# Changing an antibody Fv at its interface with an ArsR-type protein

The target is an HTH arsR-type domain-containing protein: MKTPTMPMASELNLTTVCNALGDPVRMKIAHCLASSGEKNCSAFEVDHISKSTLSHHIKILREAGLIRPRIEGKQHFYSLRKEDLNSRFPGLVELILNTTEEYVH

The starting binder is an antibody Fv: VH: EVQLQQSGAELVRAGSSVKMSCKASGYTFTSYYMNWVKQRPGQGLEWIGYINPGSGKTKYNEKFKGKTTLTVDKSSSTAYMQLRSLTSEDSAVYFCARALNPFSLIILAYWGQGTTLTVSS VL: DIQMTQTTSSLSASLGDRVTISCRASQDIDSDLNWYQQKPDGTVSLLIYYSYLLASGVPSRFSGSGSGTDYSLTISNLEQEDIATYFCQQTHGEPATFGGGTKLEIK

Co-folded model of the target and the binder:
Amino acid sequence: MKTPTMPMASELNLTTVCNALGDPVRMKIAHCLASSGEKNCSAFEVDHISKSTLSHHIKILREAGLIRPRIEGKQHFYSLRKEDLNSRFPGLVELILNTTEEYVH
Amino acid sequence: EVQLQQSGAELVRAGSSVKMSCKASGYTFTSYYMNWVKQRPGQGLEWIGYINPGSGKTKYNEKFKGKTTLTVDKSSSTAYMQLRSLTSEDSAVYFCARALNPFSLIILAYWGQGTTLTVSS
Amino acid sequence: DIQMTQTTSSLSASLGDRVTISCRASQDIDSDLNWYQQKPDGTVSLLIYYSYLLASGVPSRFSGSGSGTDYSLTISNLEQEDIATYFCQQTHGEPATFGGGTKLEIK
């Protein structure tokens, strides 16, 4: 089983990253990972969405370069690429940590 | 302004149960996770768990799972923590604490004043 | 569980001093580190989150730094109101855990 690919840090594109964060579910996932370490999909506090919908959101975040996958057996774990994001886009992780449902729909 | 007003000190006998409260004001109660923290003298702070007041969903530190129950009453904007089968190890100050923002779980921005629980034999 | 160690349990300093309080994690916590202040009357407030971000209303004389396993809270120009116990908290792993606290007194 091959680990899904993600962009190199030098390939990160702000408009792609912003597009990936342009969804309430994806913003909530990003915040969860911004305030913690690695989590698997079952640990995300996202209500009333199917596993296939969650996988779609994860794919968008991974391909934008926001999250790093790690596969251990059948378990898929994800972490926010905090170091790369802080280096490439100073202030982005702080923005995610301070985002609230009042600002996103 | 955000305020968390906790119920008064409790003196209870070992083996019994106690239920303490945390009344929230100054914000939308159902939008922020409510956490509970234990502080014993000289022992620092321990995270007990949190509750989503909107859904009622809880998460507990494994150490406290059999000991504690977290609930809310949305209509009164009040969170509750029940401790059961009390022992002297449960004598502590207990805090409720609200998360930083609606997406945050355990960055604890606002704290109640604490409720002192004394468990007698 | 990730253990948080504040090896200095008590610390005395003079008004106007620069004070540094240390916190060490048992593993890399990738800056998922918060600082709390507990005043002598028992009241607790958030000072810093994500290792260096000041919480709302916190004076700029407070700052946080560190990476990996080693983190610090610095108070520049120490004031009387800074008499308190300071706790670090990691949110990287579950359960979230706190350091044992550092009690700061002014001489």

The prefixes H: and L: mark the binder's heavy and light chains, and unprefixed residues belong to the target. Numbering is sequential along each chain rather than by an antibody scheme. All structures and binding outcomes here are computed predictions, not assay results.

The site combines helices and loops. Initially, H:Asn101 and H:Phe103 of CDR-H3 meet helical His31, while H:Tyr33, H:Tyr50 and H:Lys57 converge on Glu45 in a loop. L:Tyr50 rests against Lys82, Val93 and Leu97, and salt bridges join L:Asp32 to Lys82 and L:Glu94 to Lys39.

Each mutant is built on and compared with the baseline, the best design so far.

## H:Leu100Arg and L:Gly93Arg

With both arginines installed, the Fv is predicted to be a superior binder, and it becomes the baseline. In CDR-H3, H:Leu100 only grazes Leu97 and Asn98, whereas arginine hydrogen-bonds to Asn98 and the Leu97 backbone. In CDR-L3, L:Gly93 has no stable contact, but arginine forms a salt bridge with Glu38 and lies against Arg70 despite their like charges. Either long, polar side chain could explain the gain.

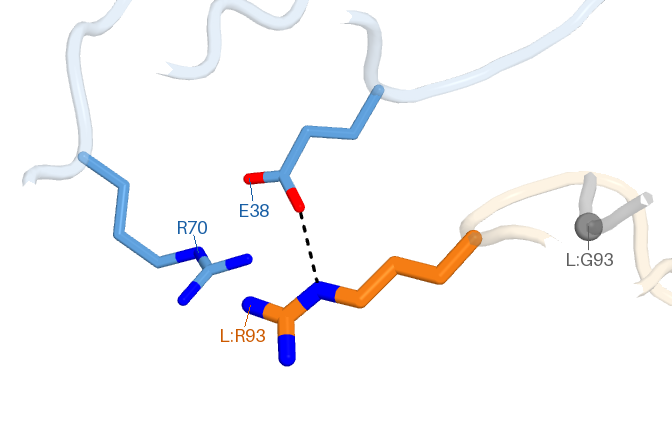
L:Gly93Arg is shown with Glu38 and Arg70, the old side chain in gray, the new in orange and target residues in blue. Only one of the repeated predictions is pictured each time, with dashes for its possible hydrogen bonds; the text counts only contacts that most of the models share.

## H:Tyr33Leu and L:Asp30Gln

If these changes go ahead, the baseline is roughly matched in predicted binding, so it stays. Leucine in CDR-H1 cannot keep the hydrogen bond from H:Tyr33 to Glu45. Glutamine in CDR-L1 removes a negative charge beside Glu83, so reduced repulsion may offset that loss.

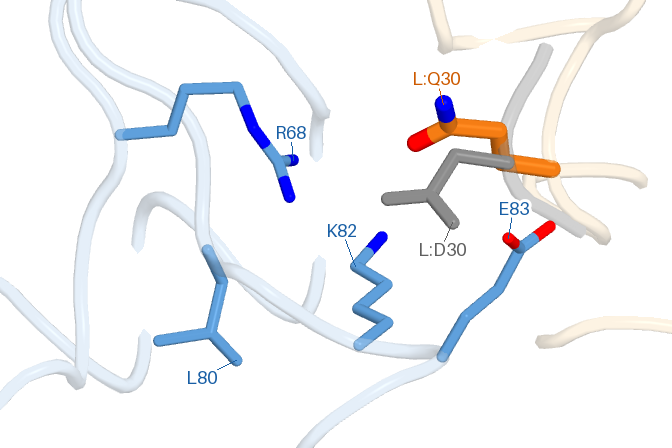
L:Asp30Gln is shown with Arg68, Leu80, Lys82 and Glu83.

## L:Asp30Trp, L:Leu53Gly and L:Arg93Lys

Introducing this trio sharply lowers predicted binding. In the baseline, L:Asp30 touches Glu83, L:Leu53 of CDR-L2 covers Glu94, and L:Arg93 pairs with Glu38. The mutant cannot be placed reliably on the target, so added bulk, lost packing and a shorter cation are only possible causes.

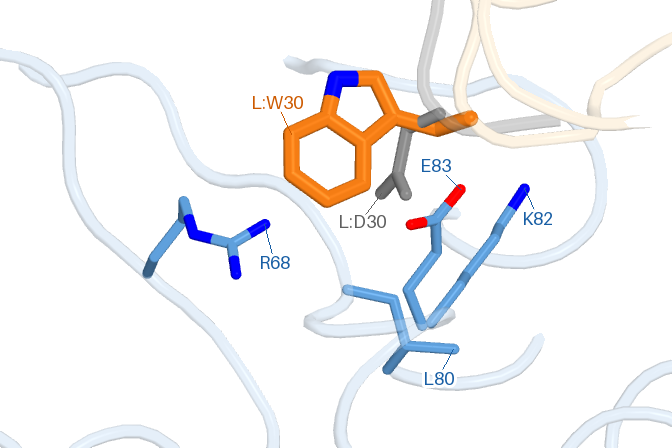
L:Asp30Trp is shown with Arg68, Leu80, Lys82 and Glu83.

## H:Phe103Leu, L:Leu53Met and L:Thr91Leu

With these installed, the Fv is modelled as an equivalent binder, and the baseline stays. H:Leu103 keeps the ring's contacts with His31 and Glu101, though not Lys28, and L:Met53 still covers Glu94. In CDR-L3, L:Leu91 trades a backbone hydrogen bond with Gly37 for packing against Ser36. These hydrophobic replacements seem to preserve enough of the fit.

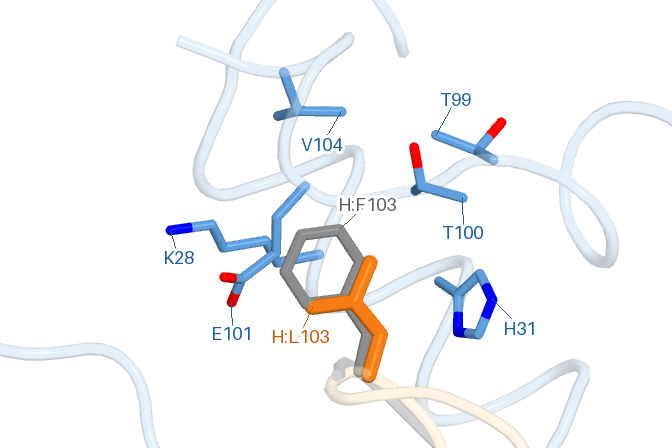
H:Phe103Leu is shown with target residues including Lys28, His31 and Glu101.

## H:Arg100Ser and L:Ser31Tyr

If this pair goes ahead, the baseline is outperformed in predicted binding, and both changes carry forward. Serine gives up the arginine's hydrogen bonds to Leu97 and Asn98, while neighboring H:Asn101 gains one to the Thr99 backbone. In CDR-L1, L:Tyr31 brushes Lys82 and Asn86 as well as the Glu83 that serine grazes. L:Asp28 also ceases to sit near like-charged Glu83, but the contacts offer no clear explanation.

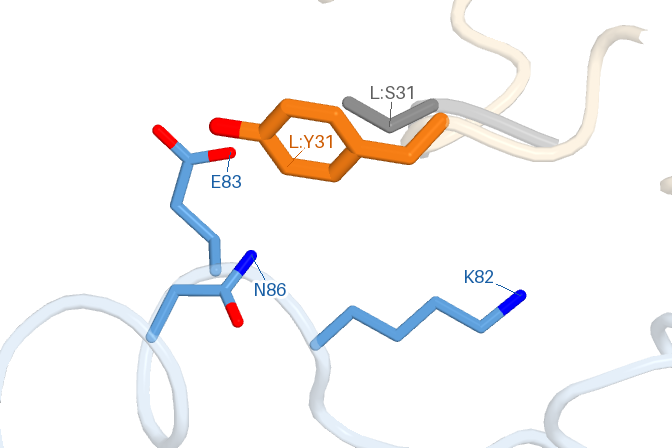
L:Ser31Tyr is shown with Lys82, Glu83 and Asn86.

## L:Arg93Tyr

Introducing this single change greatly lowers predicted binding and leaves no trustworthy model of the complex. A neutral ring cannot reproduce the salt bridge to Glu38 and may fit poorly beside Arg70. The arginine's contacts apparently outweigh any repulsion from Arg70.

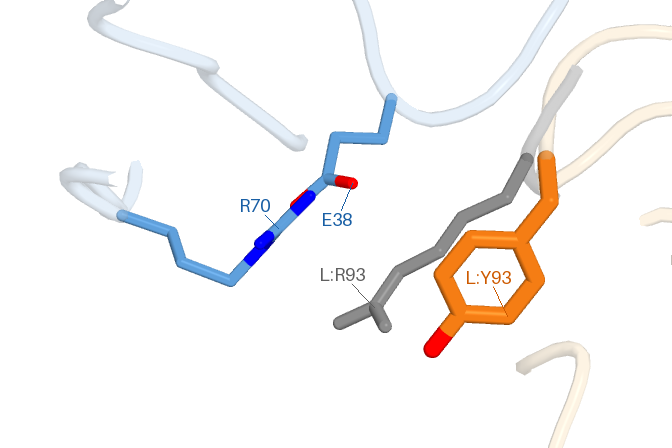
L:Arg93Tyr is shown with Glu38 and Arg70.

## H:Pro102Asn

With asparagine installed in CDR-H3, the Fv is predicted to be an inferior binder. It keeps proline's contact with Glu101 and adds a hydrogen bond, but H:Asn101 loses its packing against His31 and its bond to Thr99. Proline's rigid ring may help shape the loop, which could matter more than an extra hydrogen bond.

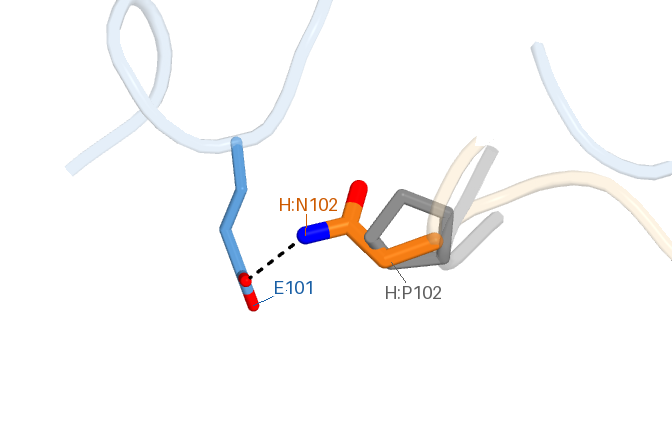
H:Pro102Asn is shown with Glu101.

## L:Tyr50Ile

If this CDR-L2 change goes ahead, the mutant is expected to bind better, and it replaces the baseline. Isoleucine keeps tyrosine's packing against Lys82 and Leu97 but drops the Val93 contact and the hydrogen bond to Asn86. Meanwhile, L:Asp30 gains a salt bridge with Arg68 and a bond to the Lys82 backbone. The smaller side chain may let the light chain settle more favorably.

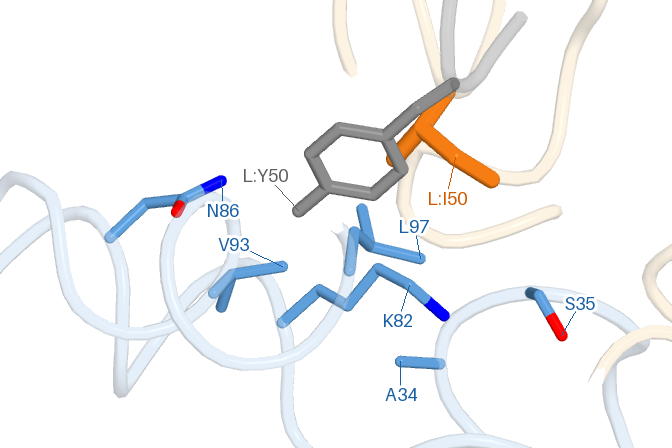
L:Tyr50Ile is shown with target residues including Lys82, Asn86, Val93 and Leu97.

## L:Tyr52Phe and L:Arg93Tyr

Introducing these changes lowers computed binding drastically, and no dependable pose emerges. Phenylalanine lacks the hydroxyl that L:Tyr52 of CDR-L2 can offer its hydrogen-bond partner Asn86, and tyrosine cannot form the Glu38 salt bridge. Since L:Arg93Tyr alone is so damaging on an earlier baseline, this says little about L:Tyr52.

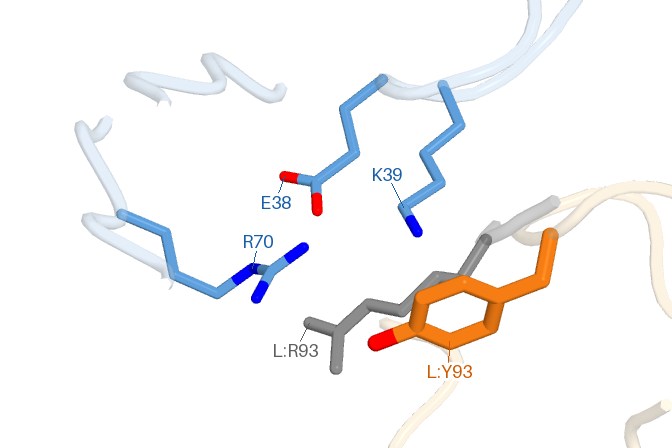
L:Arg93Tyr is shown with Glu38, Lys39 and Arg70.

## H:Pro102Ala and H:Ser104Ile

With these installed, the Fv is predicted to be a far inferior binder, and its placement is uncertain. In the baseline, H:Pro102 only skims Glu101, and H:Ser104 skims His31, Ser35 and Ser36. Light contact need not mean freedom to change: alanine may loosen CDR-H3, or branched isoleucine may crowd the helix.

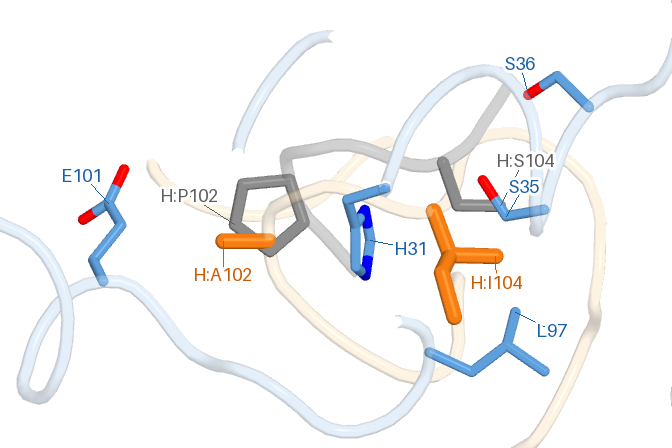
H:Ser104Ile and H:Pro102Ala are shown with His31, Ser35, Ser36, Leu97 and Glu101.

## H:Asn52Lys, H:Phe103His and L:Arg93Pro

If these go ahead, the baseline remains by far the better predicted binder. They replace a CDR-H2 hydrogen-bond partner of Glu45, make the ring against Lys28 and His31 more polar, and remove the cation facing Glu38. Without a credible pose, and with the changes combined, their effects cannot be separated.

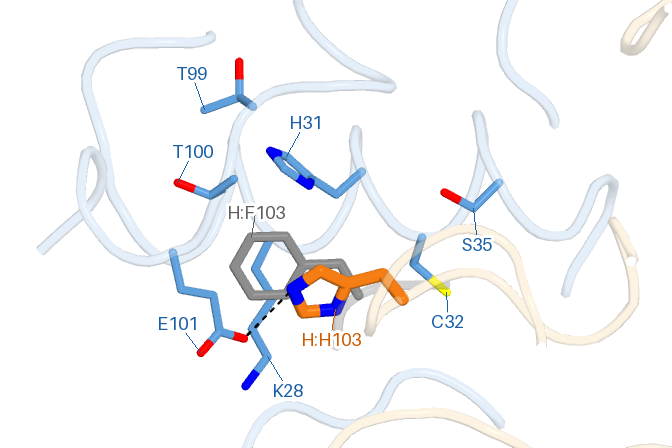
H:Phe103His is shown with target residues including Lys28, His31, Thr100 and Glu101.

## H:Ser104His and L:Asp30Phe

Introducing these rings strongly lowers predicted binding. Histidine presses against Ser35, which serine only skims, while CDR-H2 loses contacts with Glu45 and Ser42. Phenylalanine lies against Arg68 but forfeits aspartate's salt bridge there and its bonds to the Lys82 and Glu83 backbones. The new packing seems a poor exchange for these polar contacts.

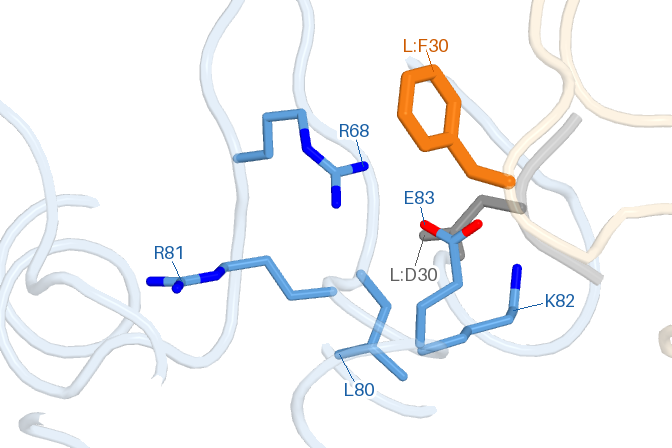
L:Asp30Phe is shown with target residues including Arg68, Lys82 and Glu83.

## L:Tyr31Phe and L:Arg93Leu

With this pair installed, the Fv is modelled as an inferior binder. L:Phe31 still rests on Lys82 and Glu83 but loses tyrosine's hydrogen bond to Glu83. L:Leu93 touches Glu38 without pairing with its charge, and the bridge from L:Asp30 to Arg68 also disappears. These acidic target residues probably prefer polar partners.

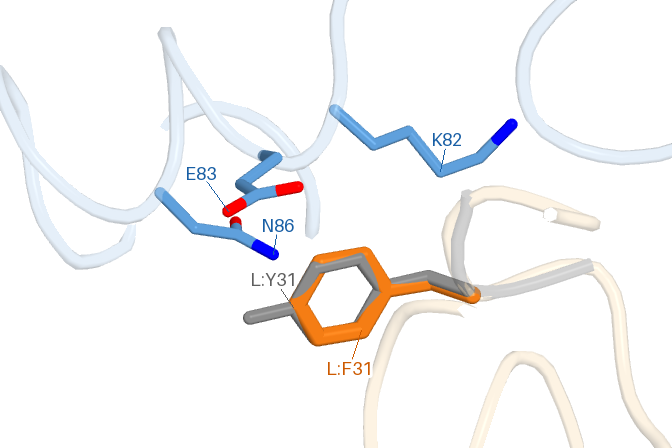
L:Tyr31Phe is shown with Lys82, Glu83 and Asn86.

## H:Ser31Arg, H:Ser100Arg and L:Thr91Ile

If these go ahead, the baseline is outperformed in computed binding, and all three carry forward. Neither serine holds a steady contact, but H:Arg31 of CDR-H1 forms a salt bridge with Glu101, and H:Arg100 restores the bonds to Asn98 and the Leu97 backbone. L:Ile91, like threonine, only brushes the stretch around Ser36. The new salt bridge is a plausible contributor, though untested alone. H:Arg100 is harder to judge, because gains accompany both its arrival and its removal.

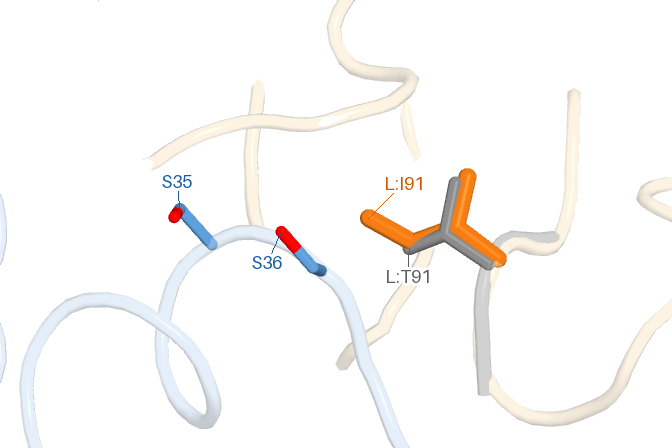
L:Thr91Ile is shown with Ser35 and Ser36.

## H:Tyr32Phe, H:Asn101Gly and H:Phe103Tyr

Introducing these leaves predicted binding about intact, and the baseline stays. Neither H:Tyr32 of CDR-H1 nor its replacement steadily engages the target, and glycine loses asparagine's hydrogen bond to His31. H:Tyr103 still packs against Lys28 and His31 but gives up Glu101 and the backbone bonds to Ser35 and Ser36. The lost contacts appear dispensable in this combination.

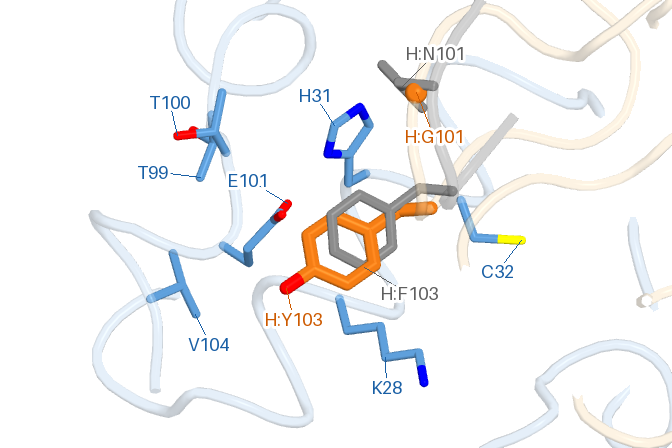
H:Phe103Tyr and H:Asn101Gly are shown with target residues including Lys28, His31 and Glu101.

## H:Phe103Tyr

With only this change installed, the Fv is predicted to be an equivalent binder, so the baseline stays. Tyrosine loses the Glu101 contact but retains the packing against Lys28 and His31 and the backbone bonds to Ser35 and Ser36. The site seems to accommodate the hydroxyl without rewarding it.

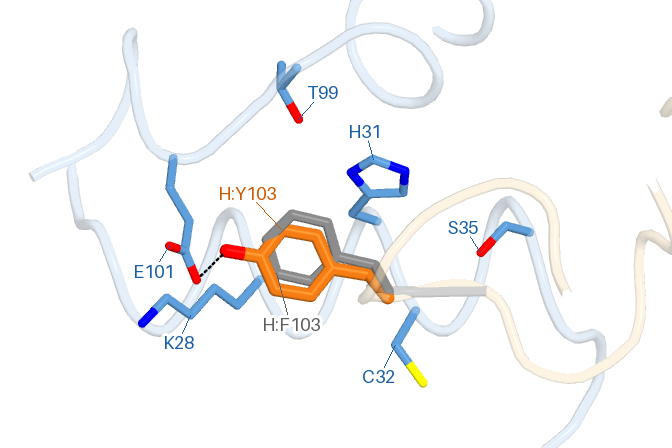
H:Phe103Tyr is shown with target residues including Lys28, His31, Ser35 and Glu101.

## The resulting design

The best design carries H:Ser31Arg, H:Leu100Arg, L:Ser31Tyr, L:Tyr50Ile, L:Thr91Ile and L:Gly93Arg. Its interface is confidently modelled, and it is predicted to bind far better than the starting Fv.

Its sequence is: VH: EVQLQQSGAELVRAGSSVKMSCKASGYTFTRYYMNWVKQRPGQGLEWIGYINPGSGKTKYNEKFKGKTTLTVDKSSSTAYMQLRSLTSEDSAVYFCARARNPFSLIILAYWGQGTTLTVSS VL: DIQMTQTTSSLSASLGDRVTISCRASQDIDYDLNWYQQKPDGTVSLLIYISYLLASGVPSRFSGSGSGTDYSLTISNLEQEDIATYFCQQIHREPATFGGGTKLEIK

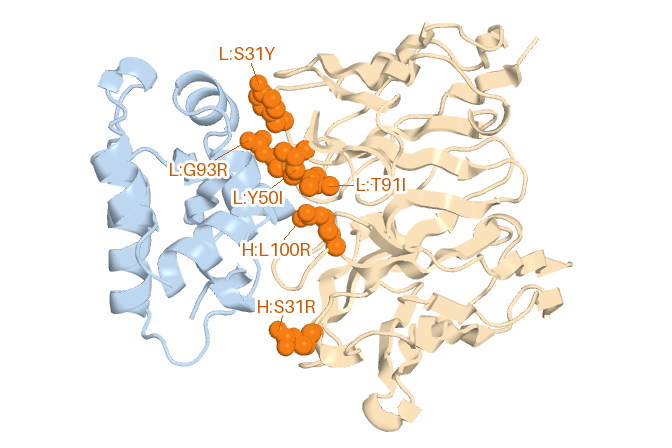
The final complex is shown with the target in pale blue, the binder in pale orange and the changed side chains as orange spheres.

## What this target wants

The predictions favor complementary charges across the site. The best-supported case is L:Arg93 facing Glu38, since every mutant replacing it fares worse, although only tyrosine is tested alone. H:Arg31 with Glu101, L:Asp30 with Arg68, L:Asp32 with Lys82 and L:Glu94 with Lys39 extend the pattern, without individual tests. Hydrogen bonds from L:Tyr31 to Glu83 and from the heavy chain to Glu45 and Asn98 accompany them.

For packing, the predictions favor isoleucine over tyrosine at L:50, against Lys82 and Leu97. At H:103, against His31, they accept phenylalanine, tyrosine or, alongside other changes, leucine. They favor keeping H:Pro102 and, less certainly, the small H:Ser104. Mutants with bulky residues at H:104, aromatic rings at L:30 or uncharged replacements for L:Arg93 all fare poorly in the predictions, so those are the changes to avoid.